Target, Cupin 2 conserved barrel domain-containing protein: MSLPSMQKANLDVIPLDTHGKISKQTAELHGVAVTKVTFNPGARWSTDLRDYAGTSSCELPHVALVLSGTLAVRMDDGSEERFSKNDIMMLPPGHDAWCEGDQPAVFVEFSRGGEYYDDQKR

Starting minibinder: SMTFDEIKREKERLADEADELDRSDSDDPNSEFARLRRRGMALMRQAREEGMSFDEQLELARVMGRLI

Structure prediction before any mutation:
Amino acid sequence: MSLPSMQKANLDVIPLDTHGKISKQTAELHGVAVTKVTFNPGARWSTDLRDYAGTSSCELPHVALVLSGTLAVRMDDGSEERFSKNDIMMLPPGHDAWCEGDQPAVFVEFSRGGEYYDDQKR
Amino acid sequence: SMTFDEIKREKERLADEADELDRSDSDDPNSEFARLRRRGMALMRQAREEGMSFDEQLELARVMGRLI
């Protein structure tokens, strides 16, 4: 397999996939998915996404960079944290999250394909 | 209980089924796509309950993107 060419995507021109007050835009570049998520003011995962997901808490882990606004997160164990511009967040599964304040909370996450070093995870 | 490889294989199977569906009714909780999404999310919960590492859960979550 030859080396890939450079790839570029601009997430701002990708149509929004919206649930209530939460929207996302996703591009995939050589098996790396990059998702920009926007929690508009008043958005909360448990209000806007829980029924769609079918679980009581978000069971998806996240590693993400906050671009603007403030995202508040509560873990199932009751711990809370707030993440603002340039914070990097690592969120274990089992959480709720909401936009605090009047600015949308916007973050970007990268997810890798499952094949990288799979035989070394044993 | 299920191993990481068993969960990954099952999620990939669900995602392959989902790729064949019309997603226009994905918000309908009675749709087949919604059923596959719920099964995929239940497998994410099971991975947490089985004590899989954060890296393993991130890998499984990538497949989940085809179901949500």

All structures and binding effects here were computed, and experiments would be needed to confirm them.

Round 1, p.Met44Tyr + p.Arg62Asn, gave a poorer predicted binder than the starting design, which remained the incumbent. The binder's Met44 (helix 2) had rested on target Leu60, while its Arg62 (helix 3) had hydrogen-bonded to the backbone of target Gly31 and Arg112. The variant could not be placed reliably, and neither swap could be blamed alone.

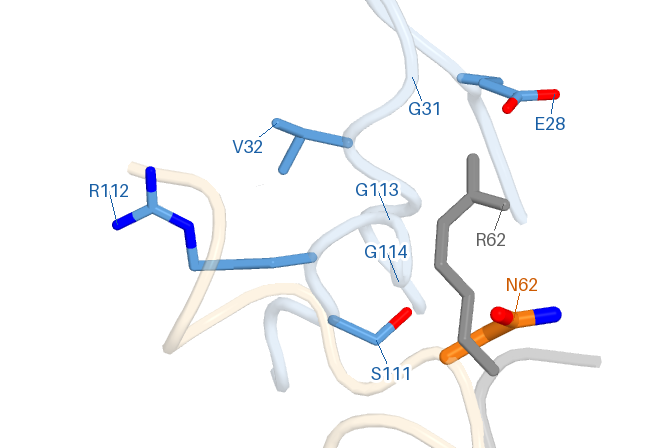
The p.Arg62Asn swap overlaid on the earlier design's pose, with the old side chain gray, the new one orange, and target residues including Gly31, Arg112 and Gly113 blue. Each close-up shows one of several predicted models, with close polar atoms joined by dashes; the description keeps to bonds found in a majority of the models.

In round 2, p.Met41Tyr was predicted to stabilize the complex and was carried forward. Like methionine, the tyrosine on helix 2 lay against target Ala53 and Leu60, and its broad ring may have covered this nonpolar patch more fully. Elsewhere, binder Ile68 gained contact with target Tyr52, while binder Met44 left target Leu60.

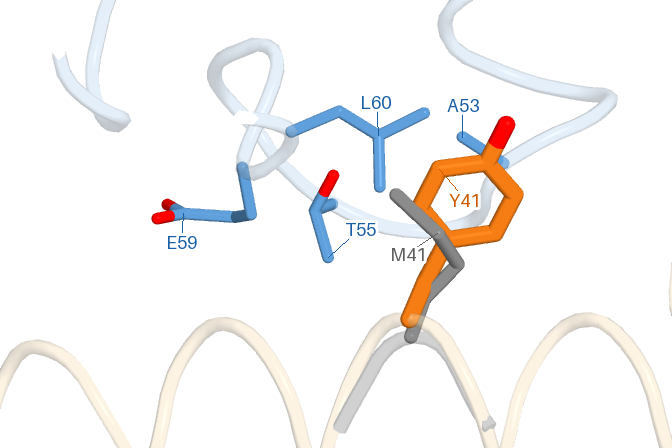
The p.Met41Tyr swap beside target Ala53, Thr55, Glu59 and Leu60.

Round 3, p.Arg45Ser + p.Ile68Val, was strongly disfavored by the calculation. Binder Arg45 (helix 2) had formed a salt bridge with target Glu59, and the binder's terminal Ile68 had met target Tyr52 through packing and a backbone hydrogen bond. No dependable binding arrangement emerged. Losing the charge pair was a plausible cause, though the swaps came together.

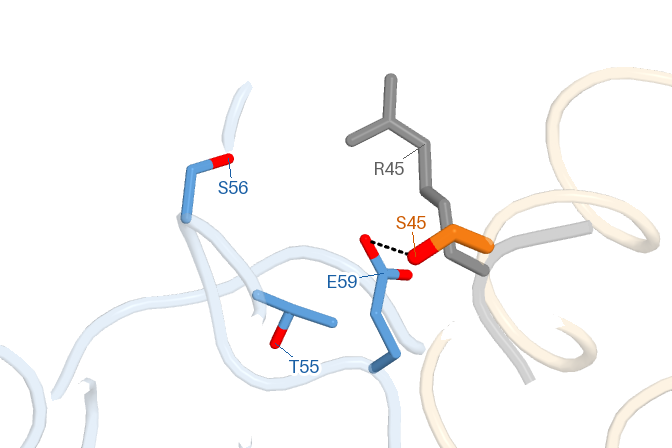
The p.Arg45Ser swap with target Thr55, Ser56 and Glu59.

In round 4, p.Asp55Gly was expected to reduce affinity sharply. Binder Asp55 had only grazed target Arg112, so its contacts did not explain the result. Flexible glycine may have weakened helix 3, but the variant's placement was uncertain.

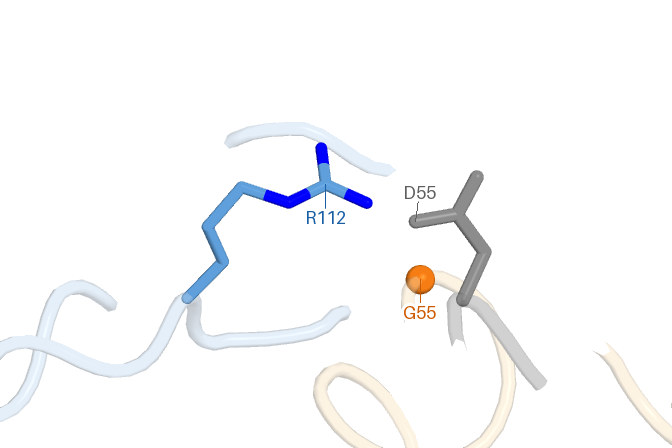
The p.Asp55Gly swap near target Arg112.

Round 5, p.Asp55Glu + p.Gln57Ala, produced a far better predicted binder, which became the incumbent. On the binder's helix 3, Glu55 made no lasting target contact, while Ala57 kept glutamine's contact with target Pro93 and added Pro61. A small methyl group may have fitted these rings more snugly, and glutamate generally suits helices better than aspartate. Either swap could have contributed.

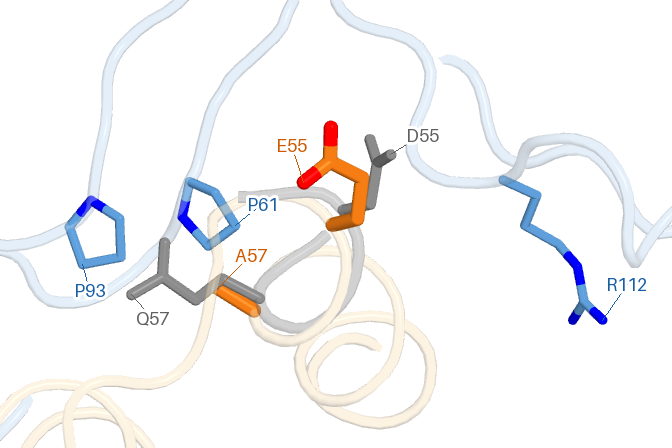
The p.Asp55Glu + p.Gln57Ala swaps with target Pro61, Pro93 and Arg112.

In round 6, p.Arg38Lys left predicted affinity about unchanged and was not kept. Lysine leaned from helix 2 onto target Gly54 as arginine had, suggesting that either long, positive side chain could serve.

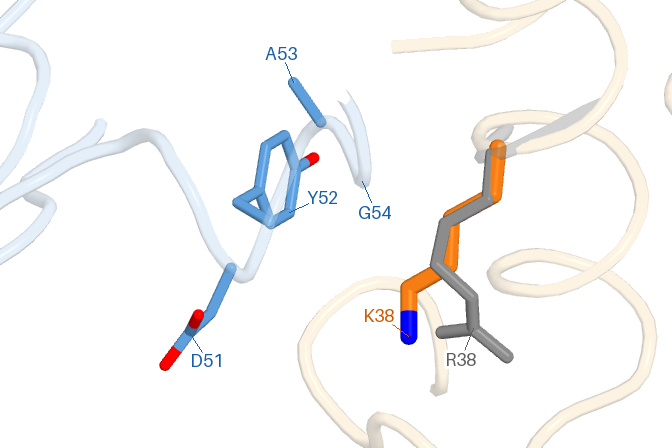
The p.Arg38Lys swap alongside target Asp51, Tyr52, Ala53 and Gly54.

Round 7, p.Asp27Asn + p.Arg38Ser, was predicted to destabilize the complex greatly. At binder loop position 27, both side chains merely brushed target His19 and Tyr52. At position 38, serine gave up the packing against target Gly54 and scarcely reached Ala53. That shortening looked the likelier cause, but was not tested alone.

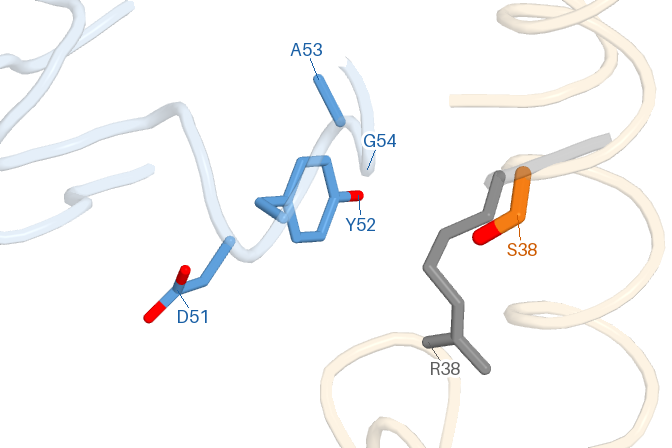
The p.Arg38Ser swap alongside target Asp51, Tyr52, Ala53 and Gly54.

With p.Tyr41Ala, round 8 yielded a much poorer predicted binder. The swap removed the ring that had covered target Ala53 and Leu60, and no trustworthy bound structure was found. Alanine was probably too small to span that patch.

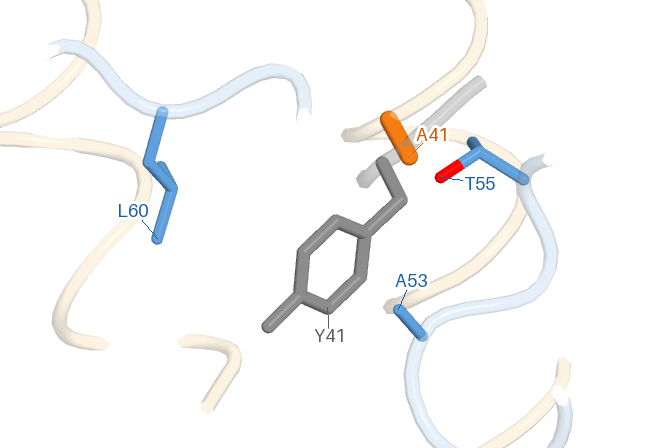
The p.Tyr41Ala swap with target Ala53, Thr55 and Leu60.

In round 9, p.Arg48Lys was disfavored by the calculation. Binder Arg48 (helix 2) had formed salt bridges with target Glu59 and Asp76 while lying against Pro93 and Gly94. Lysine kept the bridges and the Pro93 contact, but packed against Glu59 instead of Gly94. Arginine's flat, branched tip therefore seemed to offer something beyond charge.

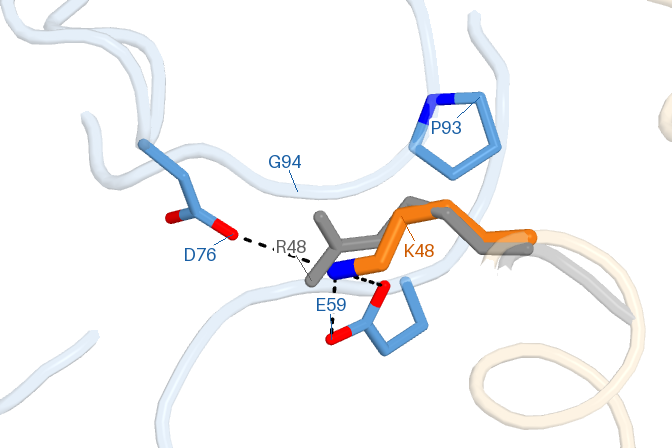
The p.Arg48Lys swap among target Glu59, Asp76, Pro93 and Gly94.

Round 10 introduced p.Arg37His, which was expected to reduce affinity. Binder Arg37 (helix 2) had lain against target Tyr52 and hydrogen-bonded to its backbone and side chain, whereas the shorter histidine held no consistent contact. The binder shifted, bringing its Ser26, Ala34 and Arg38 onto that tyrosine. These gains apparently fell short, as binder Arg48, Ala57 and Met64 also parted from target Gly94, Pro93 and Leu60, respectively.

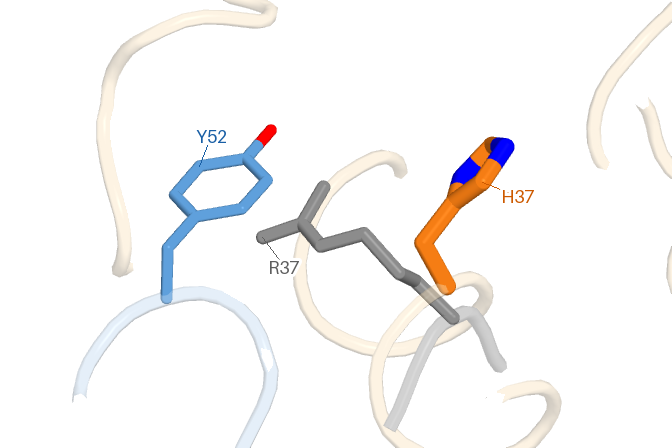
The p.Arg37His swap next to target Tyr52.

In round 11, the reversion p.Tyr41Met was predicted to destabilize the complex. Methionine still touched target Ala53 and Leu60, and binder Asp27 gained a hydrogen bond to target His19, but binder Ile68 lost its packing against target Tyr52. This mirrored round 2, suggesting that the ring also helped seat the binder's tail.

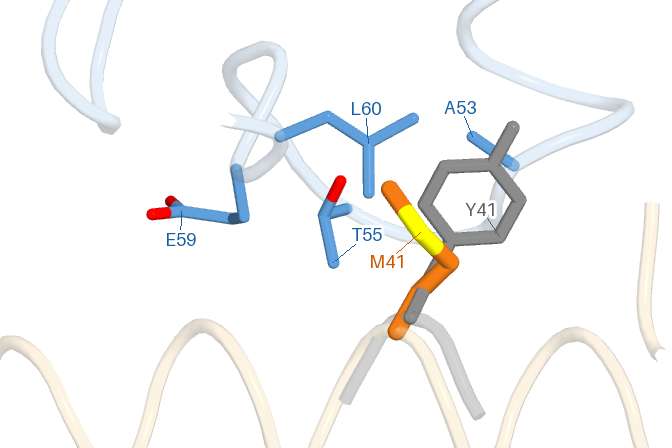
The p.Tyr41Met swap beside target Ala53, Thr55, Glu59 and Leu60.

Round 12, p.Met44Ile + p.Leu58Phe, was heavily disfavored by the calculation. In the incumbent, Met44 lay against target Glu59, and Leu58 (helix 3) against target Pro61. Branching near the backbone at 44 or a bulky ring at 58 might have spoiled the fit, but the variant had no reliable placement to check.

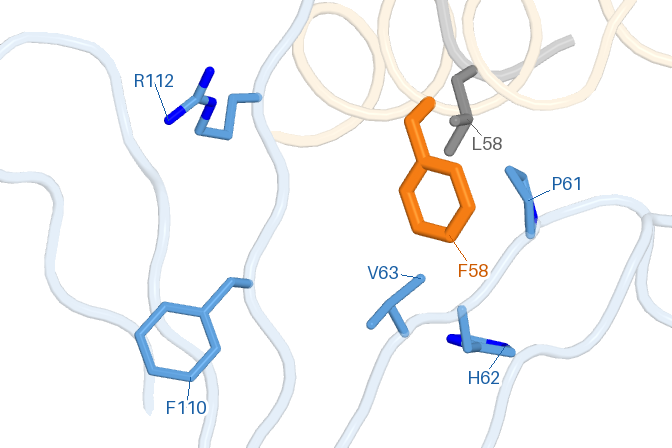
The p.Leu58Phe swap with target Pro61, His62, Val63, Phe110 and Arg112.

For p.Arg48Tyr + p.Leu58Asn in round 13, affinity was expected to fall steeply. Tyrosine removed the charge that had paired with target Glu59 and Asp76, and asparagine put a polar amide where leucine had met target Pro61. Either could have mattered, and the binding arrangement was unresolved.

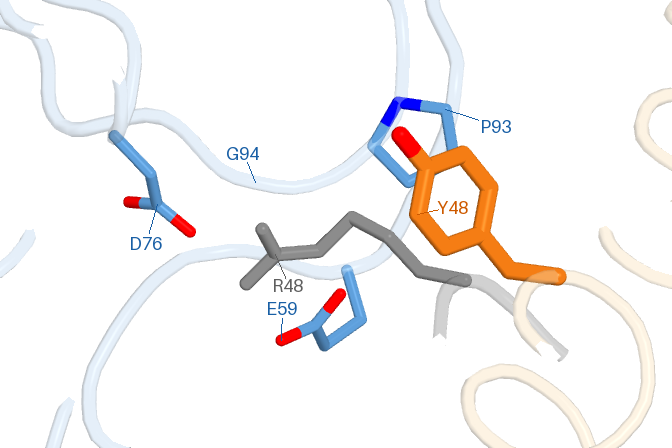
The p.Arg48Tyr swap among target Glu59, Asp76, Pro93 and Gly94.

Round 14, p.Met64Phe, gave a poorer predicted binder. Binder Met64 (helix 3) had nestled against target Leu60, but phenylalanine found no stable partner. The binder moved, and target Tyr52 lost a hydrogen bond from binder Arg37 and packing from binder Ile68. The rigid ring perhaps could not settle where flexible methionine had.

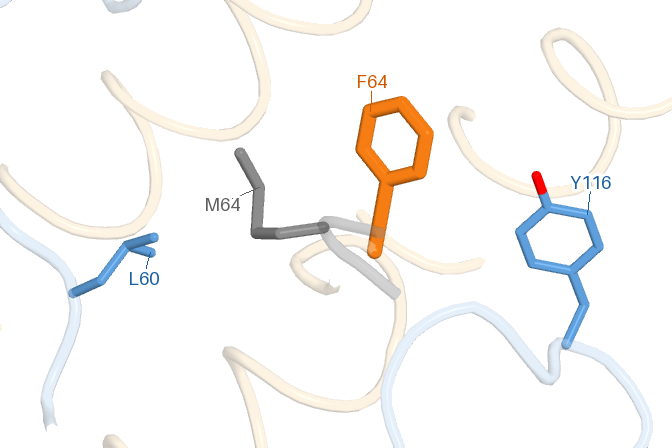
The p.Met64Phe swap near target Leu60 and Tyr116.

In round 15, p.Tyr41Asp was predicted to destabilize the complex severely. The variant could not be positioned with confidence. A short, charged side chain probably suited target Ala53 and Leu60 poorly, since burying it would strip away water without supplying a partner charge.

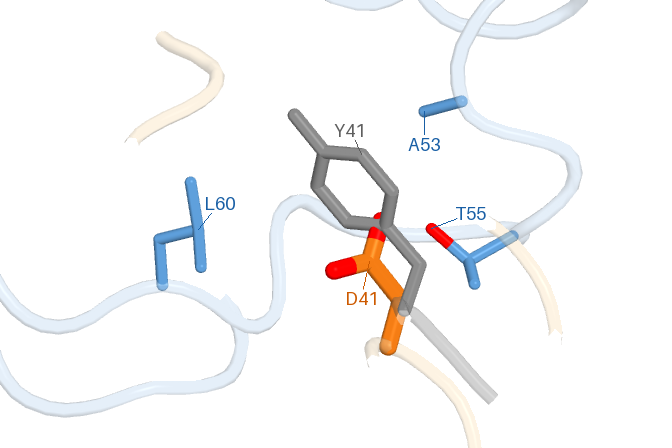
The p.Tyr41Asp swap with target Ala53, Thr55 and Leu60.

Round 16, p.Asp27Ala, was neither favored nor disfavored by the calculation, and the incumbent stayed. The binder's loop gave up only glancing contacts with target His19 and Tyr52. This tolerance pointed further toward p.Arg38Ser in round 7, without proving it responsible.

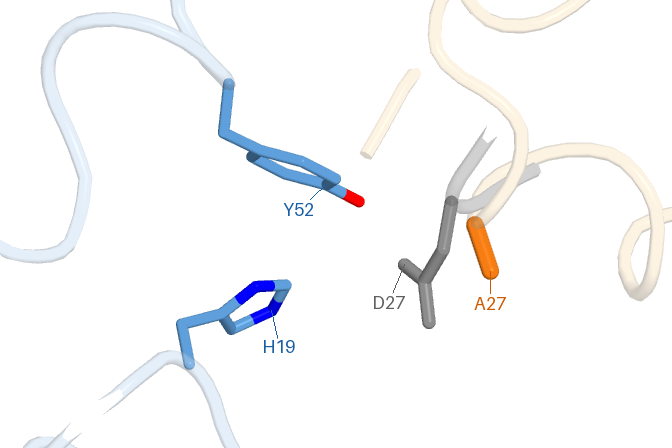
The p.Asp27Ala swap near target His19 and Tyr52.

In round 17, p.Arg45Thr was expected to reduce affinity greatly. Threonine still touched target Glu59, but a hydrogen bond replaced the salt bridge, and binder Arg48 lost contact with target Gly94. A short, neutral side chain apparently could not replace arginine's reach and charge, consistent with round 3.

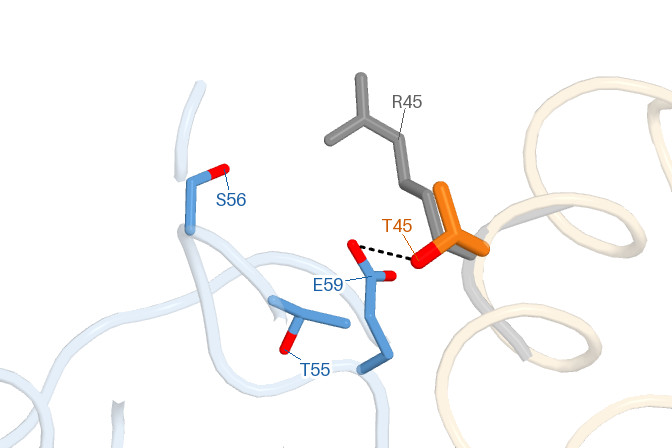
The p.Arg45Thr swap with target Thr55, Ser56 and Glu59.

The best design, a far better predicted binder than the start, was the incumbent from round 5, carrying p.Met41Tyr + p.Asp55Glu + p.Gln57Ala: SMTFDEIKREKERLADEADELDRSDSDDPNSEFARLRRRGYALMRQAREEGMSFEEALELARVMGRLI

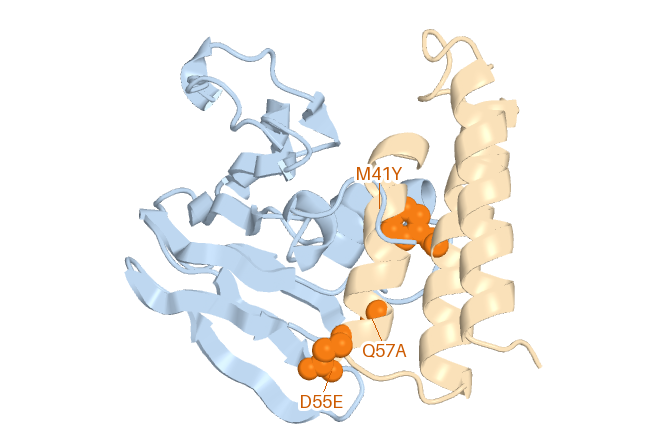
The whole final complex, with the target pale blue, the binder pale orange and the side chains from p.Met41Tyr + p.Asp55Glu + p.Gln57Ala as orange spheres.

Overall, the predictions favored nonpolar cover for the target's Ala53, Leu60 and Pro61, with positive charge facing its Glu59 and Asp76. On binder helix 2, this meant tyrosine at 41 and arginines at 45 and 48. Arginine at 37 anchored target Tyr52, and either arginine or lysine served at 38.

On helix 3, the favored design placed small Ala57 and aliphatic Leu58 against target Pro61, and flexible Met64 against target Leu60, although 57 and 58 were only changed in combinations. Binder Phe54 covered target Pro61, Val63, Met90 and Pro92, and binder Ala61 also met Pro61, but neither was varied.

The calculations argued against a small or acidic residue at binder position 41, a short neutral one at 45, histidine at 37, lysine at 48 and phenylalanine at 64. Loop position 27 tolerated alanine, whereas glycine at helical position 55 was strongly disfavored even though that site hardly met the target.